The target is the NEAT domain of hemin/hemoglobin-binding protein 1 from Listeria monocytogenes serovar 1/2a: LKDGTYSVDYTVIQGDSDSASMANDYFDKPATVTVNGGKSTVSLQVNHSKWITGLWVEGNAVSVTSKNASSDTRKVSFPVSTLSNPVNAKIKVDIDDDDLNYHHEYQIKLRFDEGSAKAL

The starting binder is an antibody Fv: VH: QVQLQESGPGLVKPSQTLSLTCSFSGFSLTDETTGVGWIRQPSGKGLEWLAHIYLNGYTHYNPSLKSRLTISKDTSKNQVSLKITSVTAADTAVYFCARESIFRRTLDSWGQGTLVTVSS VL: DIQMTQSTSSLSASVGDRVTITCRASQSVKNDLNWYQQKPGKAVKLLIYWANKLQSGVPSRFSGSGSGTDYTLTISSLQQEDFATYFCQQHVNSLDTFGQGTKLEIK

A model of the two together, with the target as the first chain:
Amino acid sequence: LKDGTYSVDYTVIQGDSDSASMANDYFDKPATVTVNGGKSTVSLQVNHSKWITGLWVEGNAVSVTSKNASSDTRKVSFPVSTLSNPVNAKIKVDIDDDDLNYHHEYQIKLRFDEGSAKAL
Amino acid sequence: QVQLQESGPGLVKPSQTLSLTCSFSGFSLTDETTGVGWIRQPSGKGLEWLAHIYLNGYTHYNPSLKSRLTISKDTSKNQVSLKITSVTAADTAVYFCARESIFRRTLDSWGQGTLVTVSS
Amino acid sequence: DIQMTQSTSSLSASVGDRVTITCRASQSVKNDLNWYQQKPGKAVKLLIYWANKLQSGVPSRFSGSGSGTDYTLTISSLQQEDFATYFCQQHVNSLDTFGQGTKLEIK
Repeated sequence: LKDGTYSVDYTVIQGDSDSASMANDYFDKPATVTVNGGKSTVSLQVNHSKWITGLWVEGNAVSVTSKNASSDTRKVSFPVSTLSNPVNAKIKVDIDDDDLNYHHEYQIKLRFDEGSAKAL
Repeated sequence: QVQLQESGPGLVKPSQTLSLTCSFSGFSLTDETTGVGWIRQPSGKGLEWLAHIYLNGYTHYNPSLKSRLTISKDTSKNQVSLKITSVTAADTAVYFCARESIFRRTLDSWGQGTLVTVSS
Repeated sequence: DIQMTQSTSSLSASVGDRVTITCRASQSVKNDLNWYQQKPGKAVKLLIYWANKLQSGVPSRFSGSGSGTDYTLTISSLQQEDFATYFCQQHVNSLDTFGQGTKLEIK
């Protein structure tokens, strides 16, 4: 992609397969991708923000750029090394609602659809 | 294919204990993302959630009924049981079991229900 | 405790109509709200989860919307098989509670 800002569709897939992850629903689509000097920065929204207690992309914790408590969402930003191949990530899911006590980390990948890119 | 089937006594006398069994196939309580719940519906009325149970034996009960409810599982038989003590005519209902998806907090597959009548 | 209210208990409509069913919570449920369909003699069916996400295998004429305390289920063009009772359900901070149901009947 040329330098610029794009709306890009993506899918969150399992760390060990091309199948959609159960975590995919937590990620709102599309993402915003800014390309500058061949470097890509992704911005996207996560829903159920209170359950998603950690998100790391290529080993680095994502930057939180905004929160909305009334919708329980947050926007995050992170660099990616490529848009052409799935990008390694990790998500921590903590669900404490109604004494459920569910706490797990999952390996995932972010698979961007470069063909869906639309200049903004 | 996910299937659930309720079984119960049909008729129970007041003050006795009502015992119900949910037998299921197409999933297992060995998956830490899945639970089984019980819901009931008195004739001509709405749905009332009763209890849930999960792989780790963790249980969650409707607070208004908690003192009379016991949910348990037999993972090797793919069965979940519900007991309701000290029944009255108010416990006459169709009883459903359903699979819970923990990630979504949905009841995404239901049995067809079994009628239980509490009568002298 | 969160109370779920479906203010309309019964609603009449014709095939092809656009139908809206409402659900109100006593406090914000932050889109943790599901919609179910019940037909006599059949298993209850999940339609919508998280207020607006369509369950796999559910026809696209069904949609959900709303936020905070006020939520709606919309059927864009009613079909014969859509005559049923519809329930909302919440999953926030305590009890899984259902609305009282809205029965959709043929006009």

The site on the target includes helical residues Met22, Asp25, Tyr26 and Trp51, loop residue His48, and an acidic loop, Asp97 to Asp99, that leads through Leu100 to strand residues Tyr102, His104 and Tyr106. Numbering is sequential along each chain and follows no antibody scheme. None of these antibodies has been made or tested; structures and binding effects alike are computed.

## Mutant 1: light-chain 92

With light-chain Val92Glu, the target is predicted to be held slightly more tightly. The valine, in CDR-L3, makes no consistent contact, whereas the longer, acidic glutamate forms a salt bridge with target Lys50. That charge pair plausibly supplies the small gain, and this mutant becomes the working design.

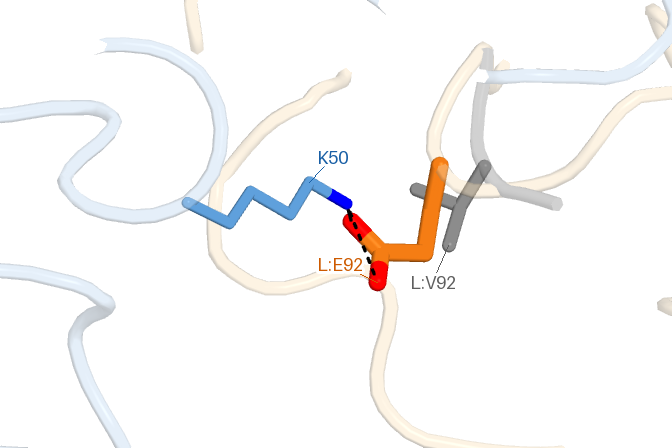
Light-chain Val92Glu beside target Lys50, with the old side chain gray, the new one orange and the target blue. Each close-up shows one of several predicted models, with close polar atoms joined by dashes; some don't hold up in repeat predictions, and the text doesn't count them.

## Mutant 2: heavy-chain 103

Consider heavy-chain Phe103Leu, which improves modelled binding. In CDR-H3, the phenylalanine lies against target Met22, Ala23, Tyr26, Tyr102 and Tyr106. Leucine keeps Met22, Tyr102 and the backbone hydrogen bond to Tyr26, while heavy-chain Tyr58 gains packing against target Asp99. A compact aliphatic group may fit this hydrophobic patch more comfortably, even though it touches less of it. We keep the leucine.

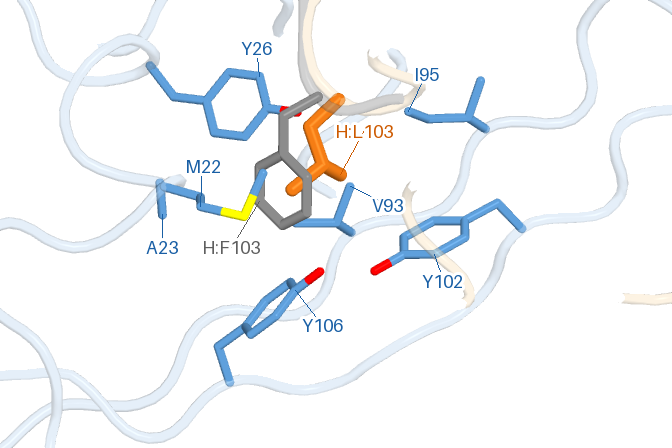
Heavy-chain Phe103Leu among target Met22, Ala23, Tyr26, Tyr102 and Tyr106.

## Mutant 3: heavy-chain 103, light-chain 50 and 96

Compared with the working design, the Fv carrying heavy-chain Leu103Phe and light-chain Trp50Asn/Asp96Lys shows a large loss of predicted affinity. The complex cannot be placed reliably, so we have no new contacts to read. Losing the CDR-L2 indole that covers target Asp25, Tyr26 and His48 could be costly, but its effect cannot be separated from the returning phenylalanine or the charge reversal near target Asp98.

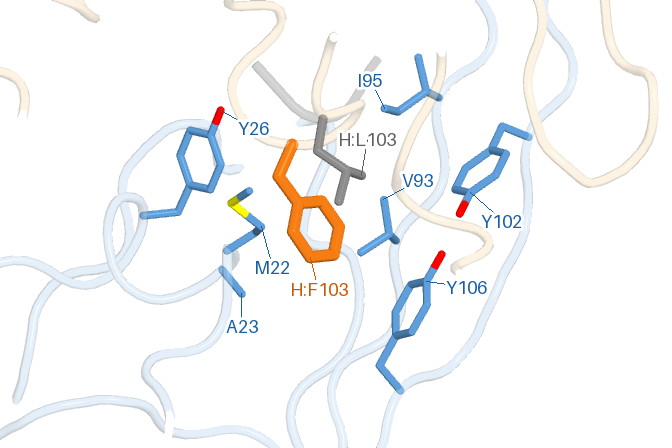
Heavy-chain Leu103Phe with target Met22, Tyr26, Tyr102 and Tyr106.

## Mutant 4: light-chain 30

Against the working design, light-chain Lys30Asn is expected to be the weaker binder. The CDR-L1 lysine rests against target Asp72, while the shorter asparagine only grazes Ser70, Ser71 and Asp72. It may be giving up a contact without making a useful replacement, and new packing between heavy-chain Arg104 and target Met22 does not appear to compensate. Lysine stays.

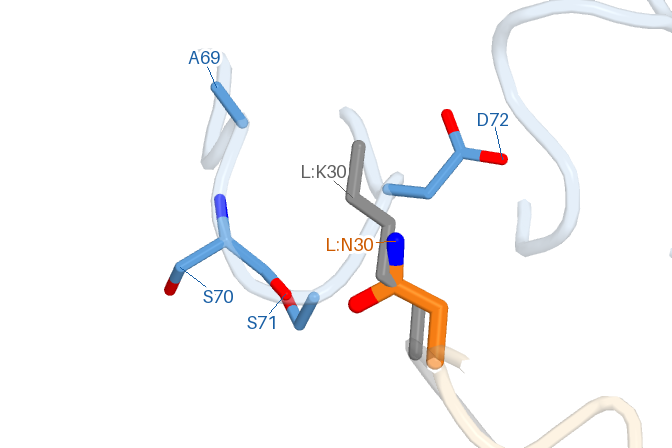
Light-chain Lys30Asn beside target Ala69, Ser70, Ser71 and Asp72.

## Mutant 5: heavy-chain 33

Should heavy-chain Thr33Leu be made, recognition is predicted to deteriorate sharply. This CDR-H1 position trades target Tyr102 for Tyr106, and the Fv shifts. Heavy-chain Glu32 gains backbone hydrogen bonds to both tyrosines, but heavy-chain Tyr58 and His60 lose their packing along target Asp98 to Leu100. The bulkier leucine probably cannot fit without displacing CDR-H2, so we retain threonine.

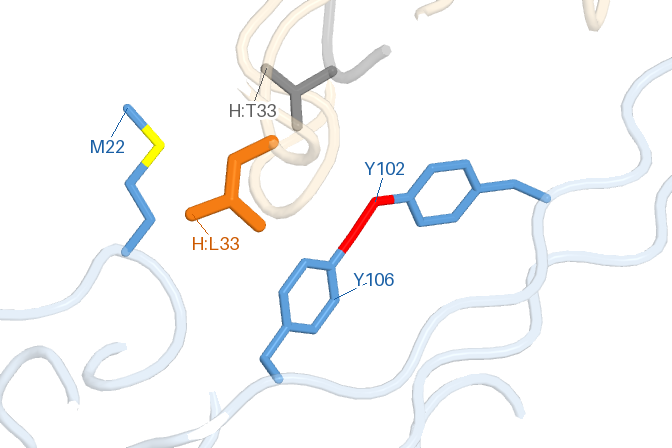
Heavy-chain Thr33Leu with target Met22, Tyr102 and Tyr106.

## Mutant 6: light-chain 32, 94 and 95

Modelling light-chain Asp32Leu/Ser94Tyr/Leu95Lys suggests much poorer binding. Leu32 replaces a hydrogen bond to target His48 with packing against His48 and Trp51. Tyr94 gives up target Asp98, hydrogen-bonds to Trp51 and spreads over Ile95 to Asp97 and Leu100, while Lys95 remains peripheral. The Fv moves, and heavy-chain Tyr58 loses its hold on target Asp99 to Asn101. The added packing may come at the expense of the original orientation, though no single mutation can be blamed.

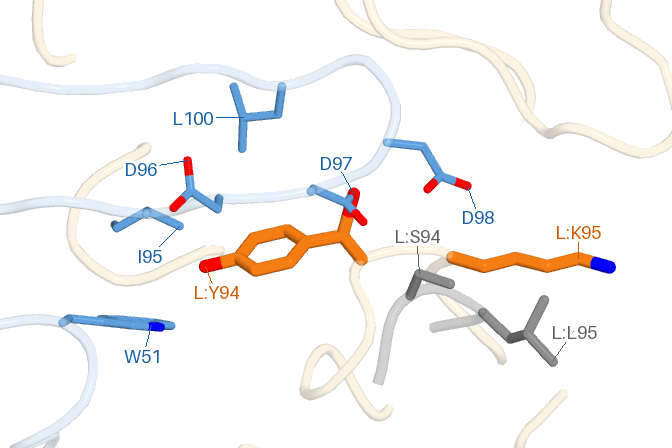
Light-chain Ser94Tyr/Leu95Lys with target Trp51, Ile95, Asp97, Asp98 and Leu100.

## Mutant 7: light-chain 91

If light-chain His91Tyr is adopted, the target is expected to be held about as tightly as before. The histidine only brushes target His48 and Trp51, whereas tyrosine sits against Trp51. Hydrogen bonds appear around target Asp98, but other contacts go, including the salt bridge from heavy-chain Arg105 to target Asp97. The exchanges seem to cancel, and the working design is unchanged.

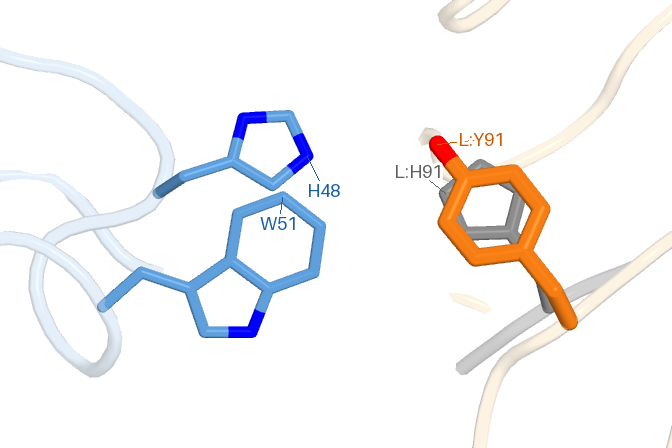
Light-chain His91Tyr beside target His48 and Trp51.

## Mutant 8: heavy-chain 56, light-chain 94 and 96

Take heavy-chain Asn56Asp with light-chain Ser94Tyr/Asp96Arg, which worsens predicted binding. Position 56 loses its hydrogen bond to the backbone of target Leu100, and the backbone hydrogen bond from position 94 moves from target Asp98 to Asp97. Arg96 removes a like charge near Asp98, yet finds no salt bridge and scarcely reaches target Asn101. Heavy-chain Tyr54 and Tyr58 also rearrange, so disturbed CDR-H2 contacts may outweigh any electrostatic relief. None is kept.

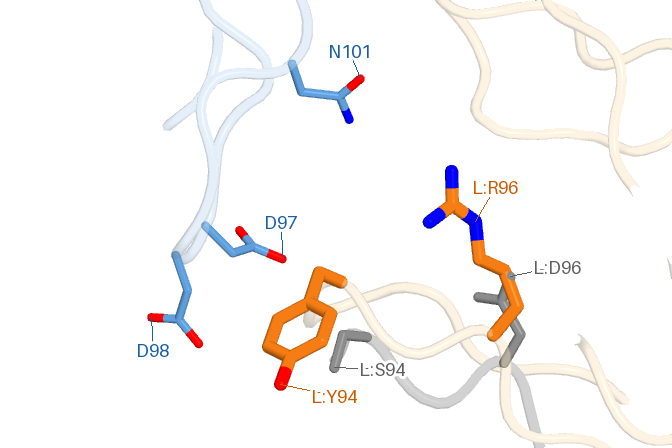
Light-chain Ser94Tyr/Asp96Arg with target Asp97, Asp98 and Asn101.

## Mutant 9: heavy-chain 58, light-chain 32 and 91

Relative to the working design, heavy-chain Tyr58Gln with light-chain Asp32Asn/His91Phe shows a gain in computed affinity. Where the tyrosine lies along target Asp99 to Asn101, Gln58 concentrates on Asn101 and hydrogen-bonds to its backbone. Asn32 preserves the bond to target His48 without a negative charge, and Phe91 meets target Trp51. Heavy-chain Arg105 loses a salt bridge to target Asp98. We cannot apportion the credit, and all three mutations go forward.

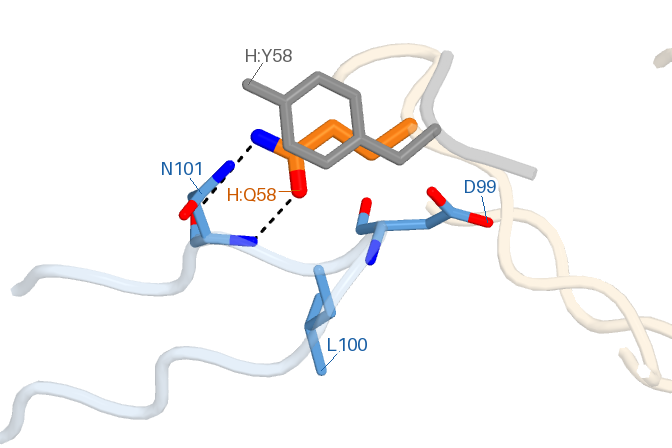
Heavy-chain Tyr58Gln with target Asp99, Leu100 and Asn101.

## Mutant 10: light-chain 30

Light-chain Lys30Ser is predicted to bind about as well as the working design. Here the lysine only skims target Ala69, Ser70 and Asp72. Serine hydrogen-bonds to the Ser70 backbone, while heavy-chain Glu32 loses its bond to target His104. A positive charge thus seems dispensable, and serine may supply the replacement contact that asparagine lacks. With nothing gained, lysine remains.

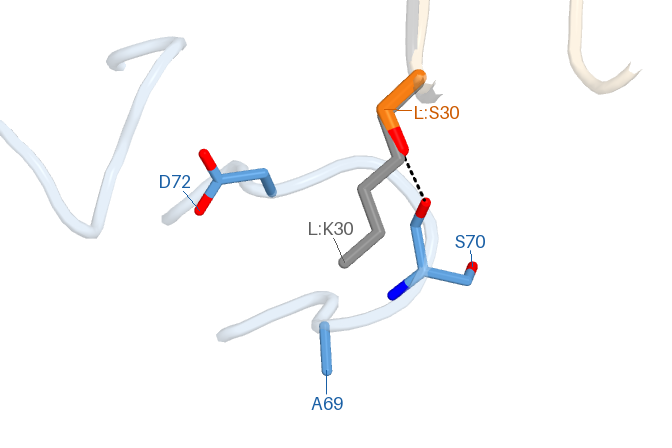
Light-chain Lys30Ser beside target Ala69, Ser70 and Asp72.

## Mutant 11: light-chain 91

Should light-chain Phe91Val be made, modelled recognition continues essentially unaltered. Valine loses the ring's contact with target Trp51. Elsewhere, light-chain Ser94 picks up target Asp99 as some heavy-chain contacts loosen. Together with the tyrosine result, this suggests that aromatic packing from position 91 adds little. The working design keeps phenylalanine.

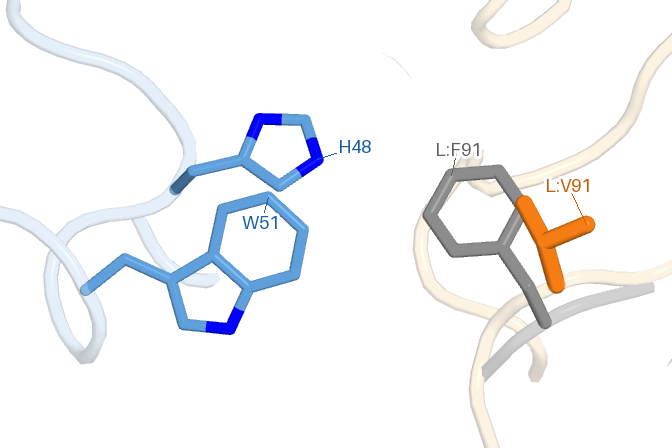
Light-chain Phe91Val beside target His48 and Trp51.

## Mutant 12: heavy-chain 103

The calculation for heavy-chain Leu103Phe alone suggests poorer binding. The ring again extends to target Ala23, Tyr26 and Tyr106 with the backbone hydrogen bond intact, while heavy-chain His60 leaves target Asp99. As in mutant 2, broader contact does not seem to mean a better fit, and leucine stays.

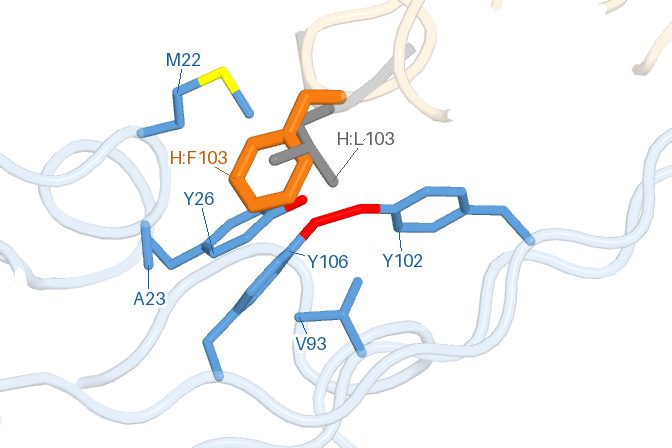
Heavy-chain Leu103Phe among target Met22, Ala23, Tyr26, Tyr102 and Tyr106.

## Mutant 13: heavy-chain 103, light-chain 32 and 50

With heavy-chain Leu103Asp and light-chain Asn32Leu/Trp50Tyr, the target is predicted to be held far more weakly. No trustworthy arrangement emerges, so we can reason only from the old contacts. Aspartate brings charge to the hydrophobic patch at target Met22 and Tyr102, a leucine side chain cannot hydrogen-bond to target His48, and tyrosine offers less surface than tryptophan. Any of these could contribute, and none is retained.

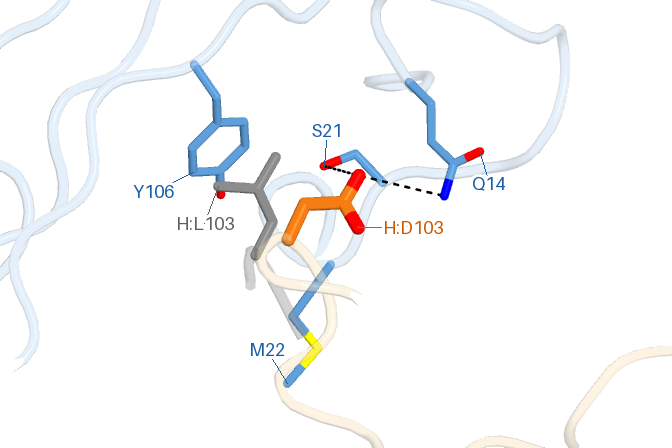
Heavy-chain Leu103Asp, with the old binder laid onto the new pose, near target Gln14, Ser21, Met22 and Tyr106.

## Mutant 14: heavy-chain 103

Consider heavy-chain Leu103Met, which weakens modelled binding. Methionine keeps target Met22 and the backbone bond to Tyr26, but exchanges Tyr102 for packing against Ala23, Tyr26 and Tyr106. The salt bridge from heavy-chain Arg105 to target Asp97 also disappears. Like phenylalanine, it reaches further than leucine, which suggests that the patch prefers a shorter, branched side chain. Leucine remains.

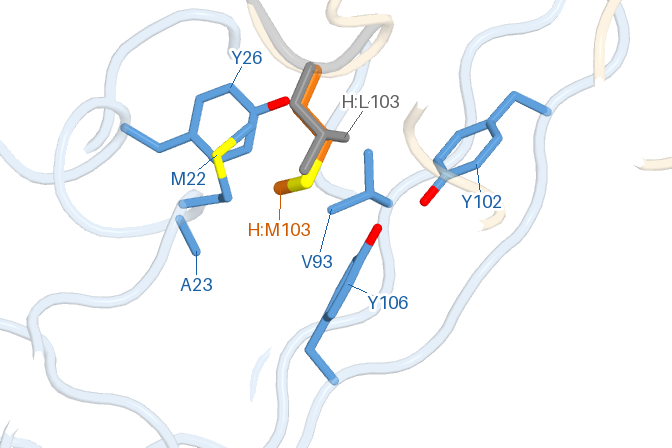
Heavy-chain Leu103Met among target Met22, Ala23, Tyr26, Tyr102 and Tyr106.

## Mutant 15: heavy-chain 60

Compared with the working design, the Fv carrying heavy-chain His60Ala gains predicted affinity. Both side chains touch target Asp99 from CDR-H2, so the contacts do not explain the difference. Perhaps a methyl group leaves the acidic loop more room than an imidazole does. Alanine joins the working design.

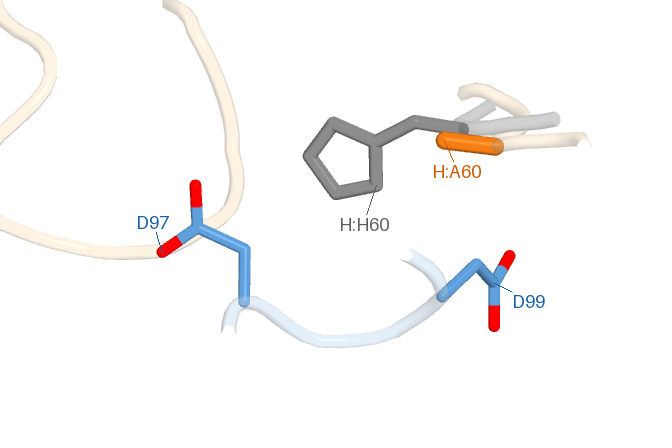
Heavy-chain His60Ala beside target Asp97 and Asp99.

## Mutant 16: light-chain 32

Against the working design, light-chain Asn32Ser is expected to be much the weaker binder. Serine still hydrogen-bonds to target His48, so the local contact does not account for the loss. Further away, heavy-chain Leu103 leaves target Tyr102 and heavy-chain Gln58 leaves target Leu100, while new backbone bonds form at Tyr102. Reaching His48 with a shorter side chain may strain the rest of the interface. We keep asparagine.

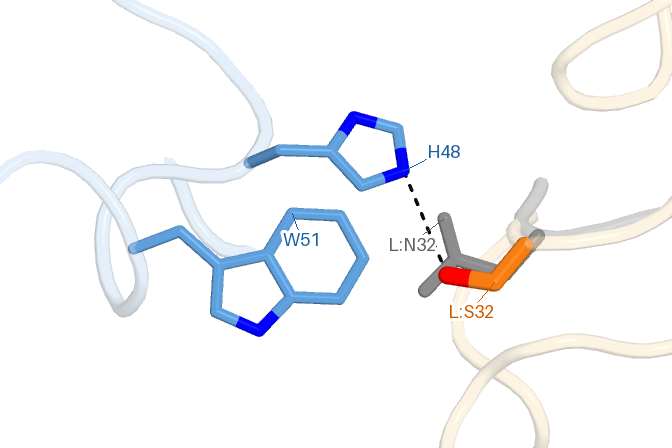
Light-chain Asn32Ser beside target His48 and Trp51.

## Mutant 17: heavy-chain 32 and 58, light-chain 92

If heavy-chain Glu32Gln/Gln58Tyr and light-chain Glu92Trp are introduced, recognition is predicted to deteriorate. Gln32 hydrogen-bonds to target His104, and Tyr58 to the backbone of target Asp98 and Leu100. Trp92 lies against target Lys50 and Asp72 and makes a backbone hydrogen bond to Lys50, but the salt bridge is gone. That loss would be consistent with mutant 1, although the mutations are not separated here. The working design stands.

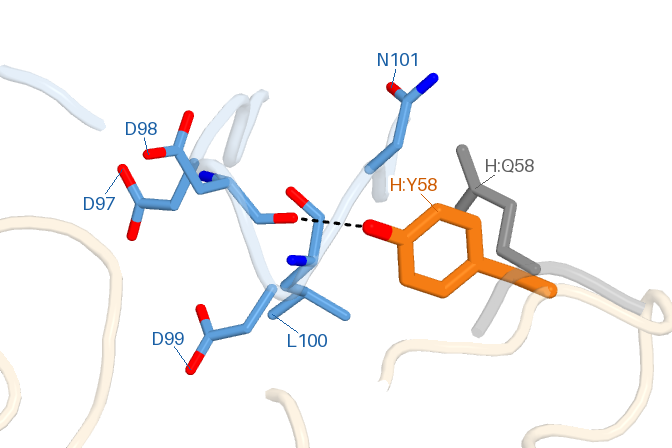
Heavy-chain Gln58Tyr along target Asp97 to Asn101.

## Mutant 18: heavy-chain 103

Modelling heavy-chain Leu103Phe, now alongside heavy-chain Ala60, suggests slightly poorer binding. Leucine already reaches target Met22, Tyr102 and Tyr106 in this background, and the ring adds packing against Ala23 and Tyr26 to no apparent benefit. The margin is narrower than before, but leucine is retained.

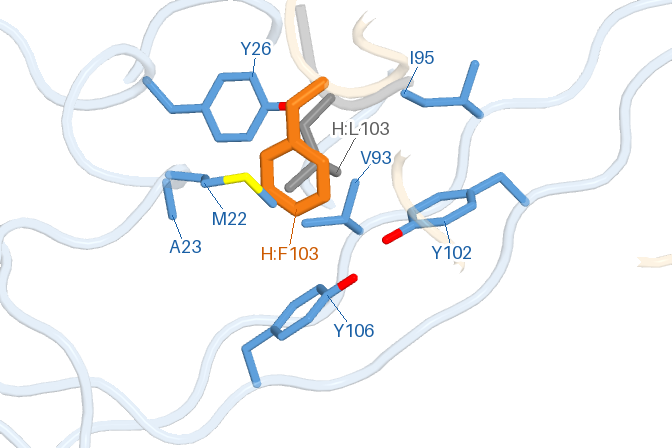
Heavy-chain Leu103Phe among target Met22, Ala23, Tyr26, Tyr102 and Tyr106.

## The resulting Fv

The best design overall is mutant 15, carrying heavy-chain Tyr58Gln/His60Ala/Phe103Leu and light-chain Asp32Asn/His91Phe/Val92Glu. Its interface is confidently modelled, and its predicted binding is far better than that of the starting Fv.

Its sequence is: VH: QVQLQESGPGLVKPSQTLSLTCSFSGFSLTDETTGVGWIRQPSGKGLEWLAHIYLNGQTAYNPSLKSRLTISKDTSKNQVSLKITSVTAADTAVYFCARESILRRTLDSWGQGTLVTVSS VL: DIQMTQSTSSLSASVGDRVTITCRASQSVKNNLNWYQQKPGKAVKLLIYWANKLQSGVPSRFSGSGSGTDYTLTISSLQQEDFATYFCQQFENSLDTFGQGTKLEIK

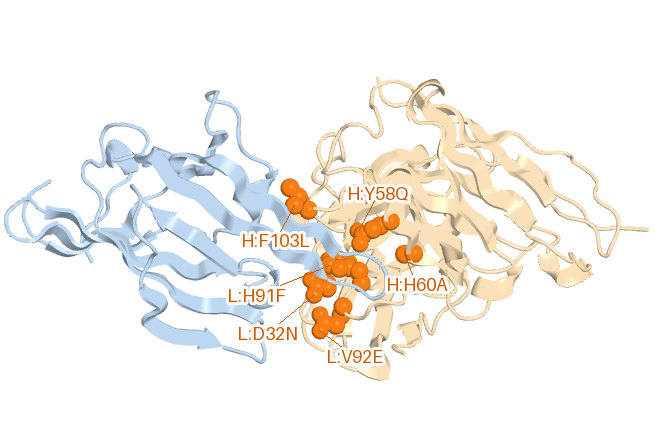
The whole final complex, with the target pale blue, the binder pale orange and side chains that differ from the start as orange spheres.

## What this target wants

At the target's Met22, Tyr102 and Tyr106 patch, the predictions favor a compact, branched hydrophobe: leucine at heavy-chain 103, ahead of phenylalanine or methionine. Along target Asp99 to Asn101 they favor alanine over histidine at heavy-chain 60. Glutamine at heavy-chain 58 and asparagine at light-chain 32 provide hydrogen bonds to target Asn101 and His48, though their advantage over the starting residues is seen only in combination.

The favored design also pairs charges: light-chain Glu92 with target Lys50, and heavy-chain Arg104, Arg105 and Lys66 with target Asp25, Asp97 and Asp99, respectively. Light-chain Trp50 covers target Asp25, Tyr26 and His48. Of these binder residues, only Glu92 is examined alone, and its predicted benefit is slight.

Light-chain 91 appears tolerant, and light-chain 30 accepts lysine or serine but fares worse with asparagine. The predictions argue against leucine at heavy-chain 33, serine at light-chain 32, and the combinations that replace light-chain Trp50 or put tyrosine at light-chain 94. Above all, they discourage adding bulk for extra contact when it unsettles CDR-H2 on the target's acidic loop.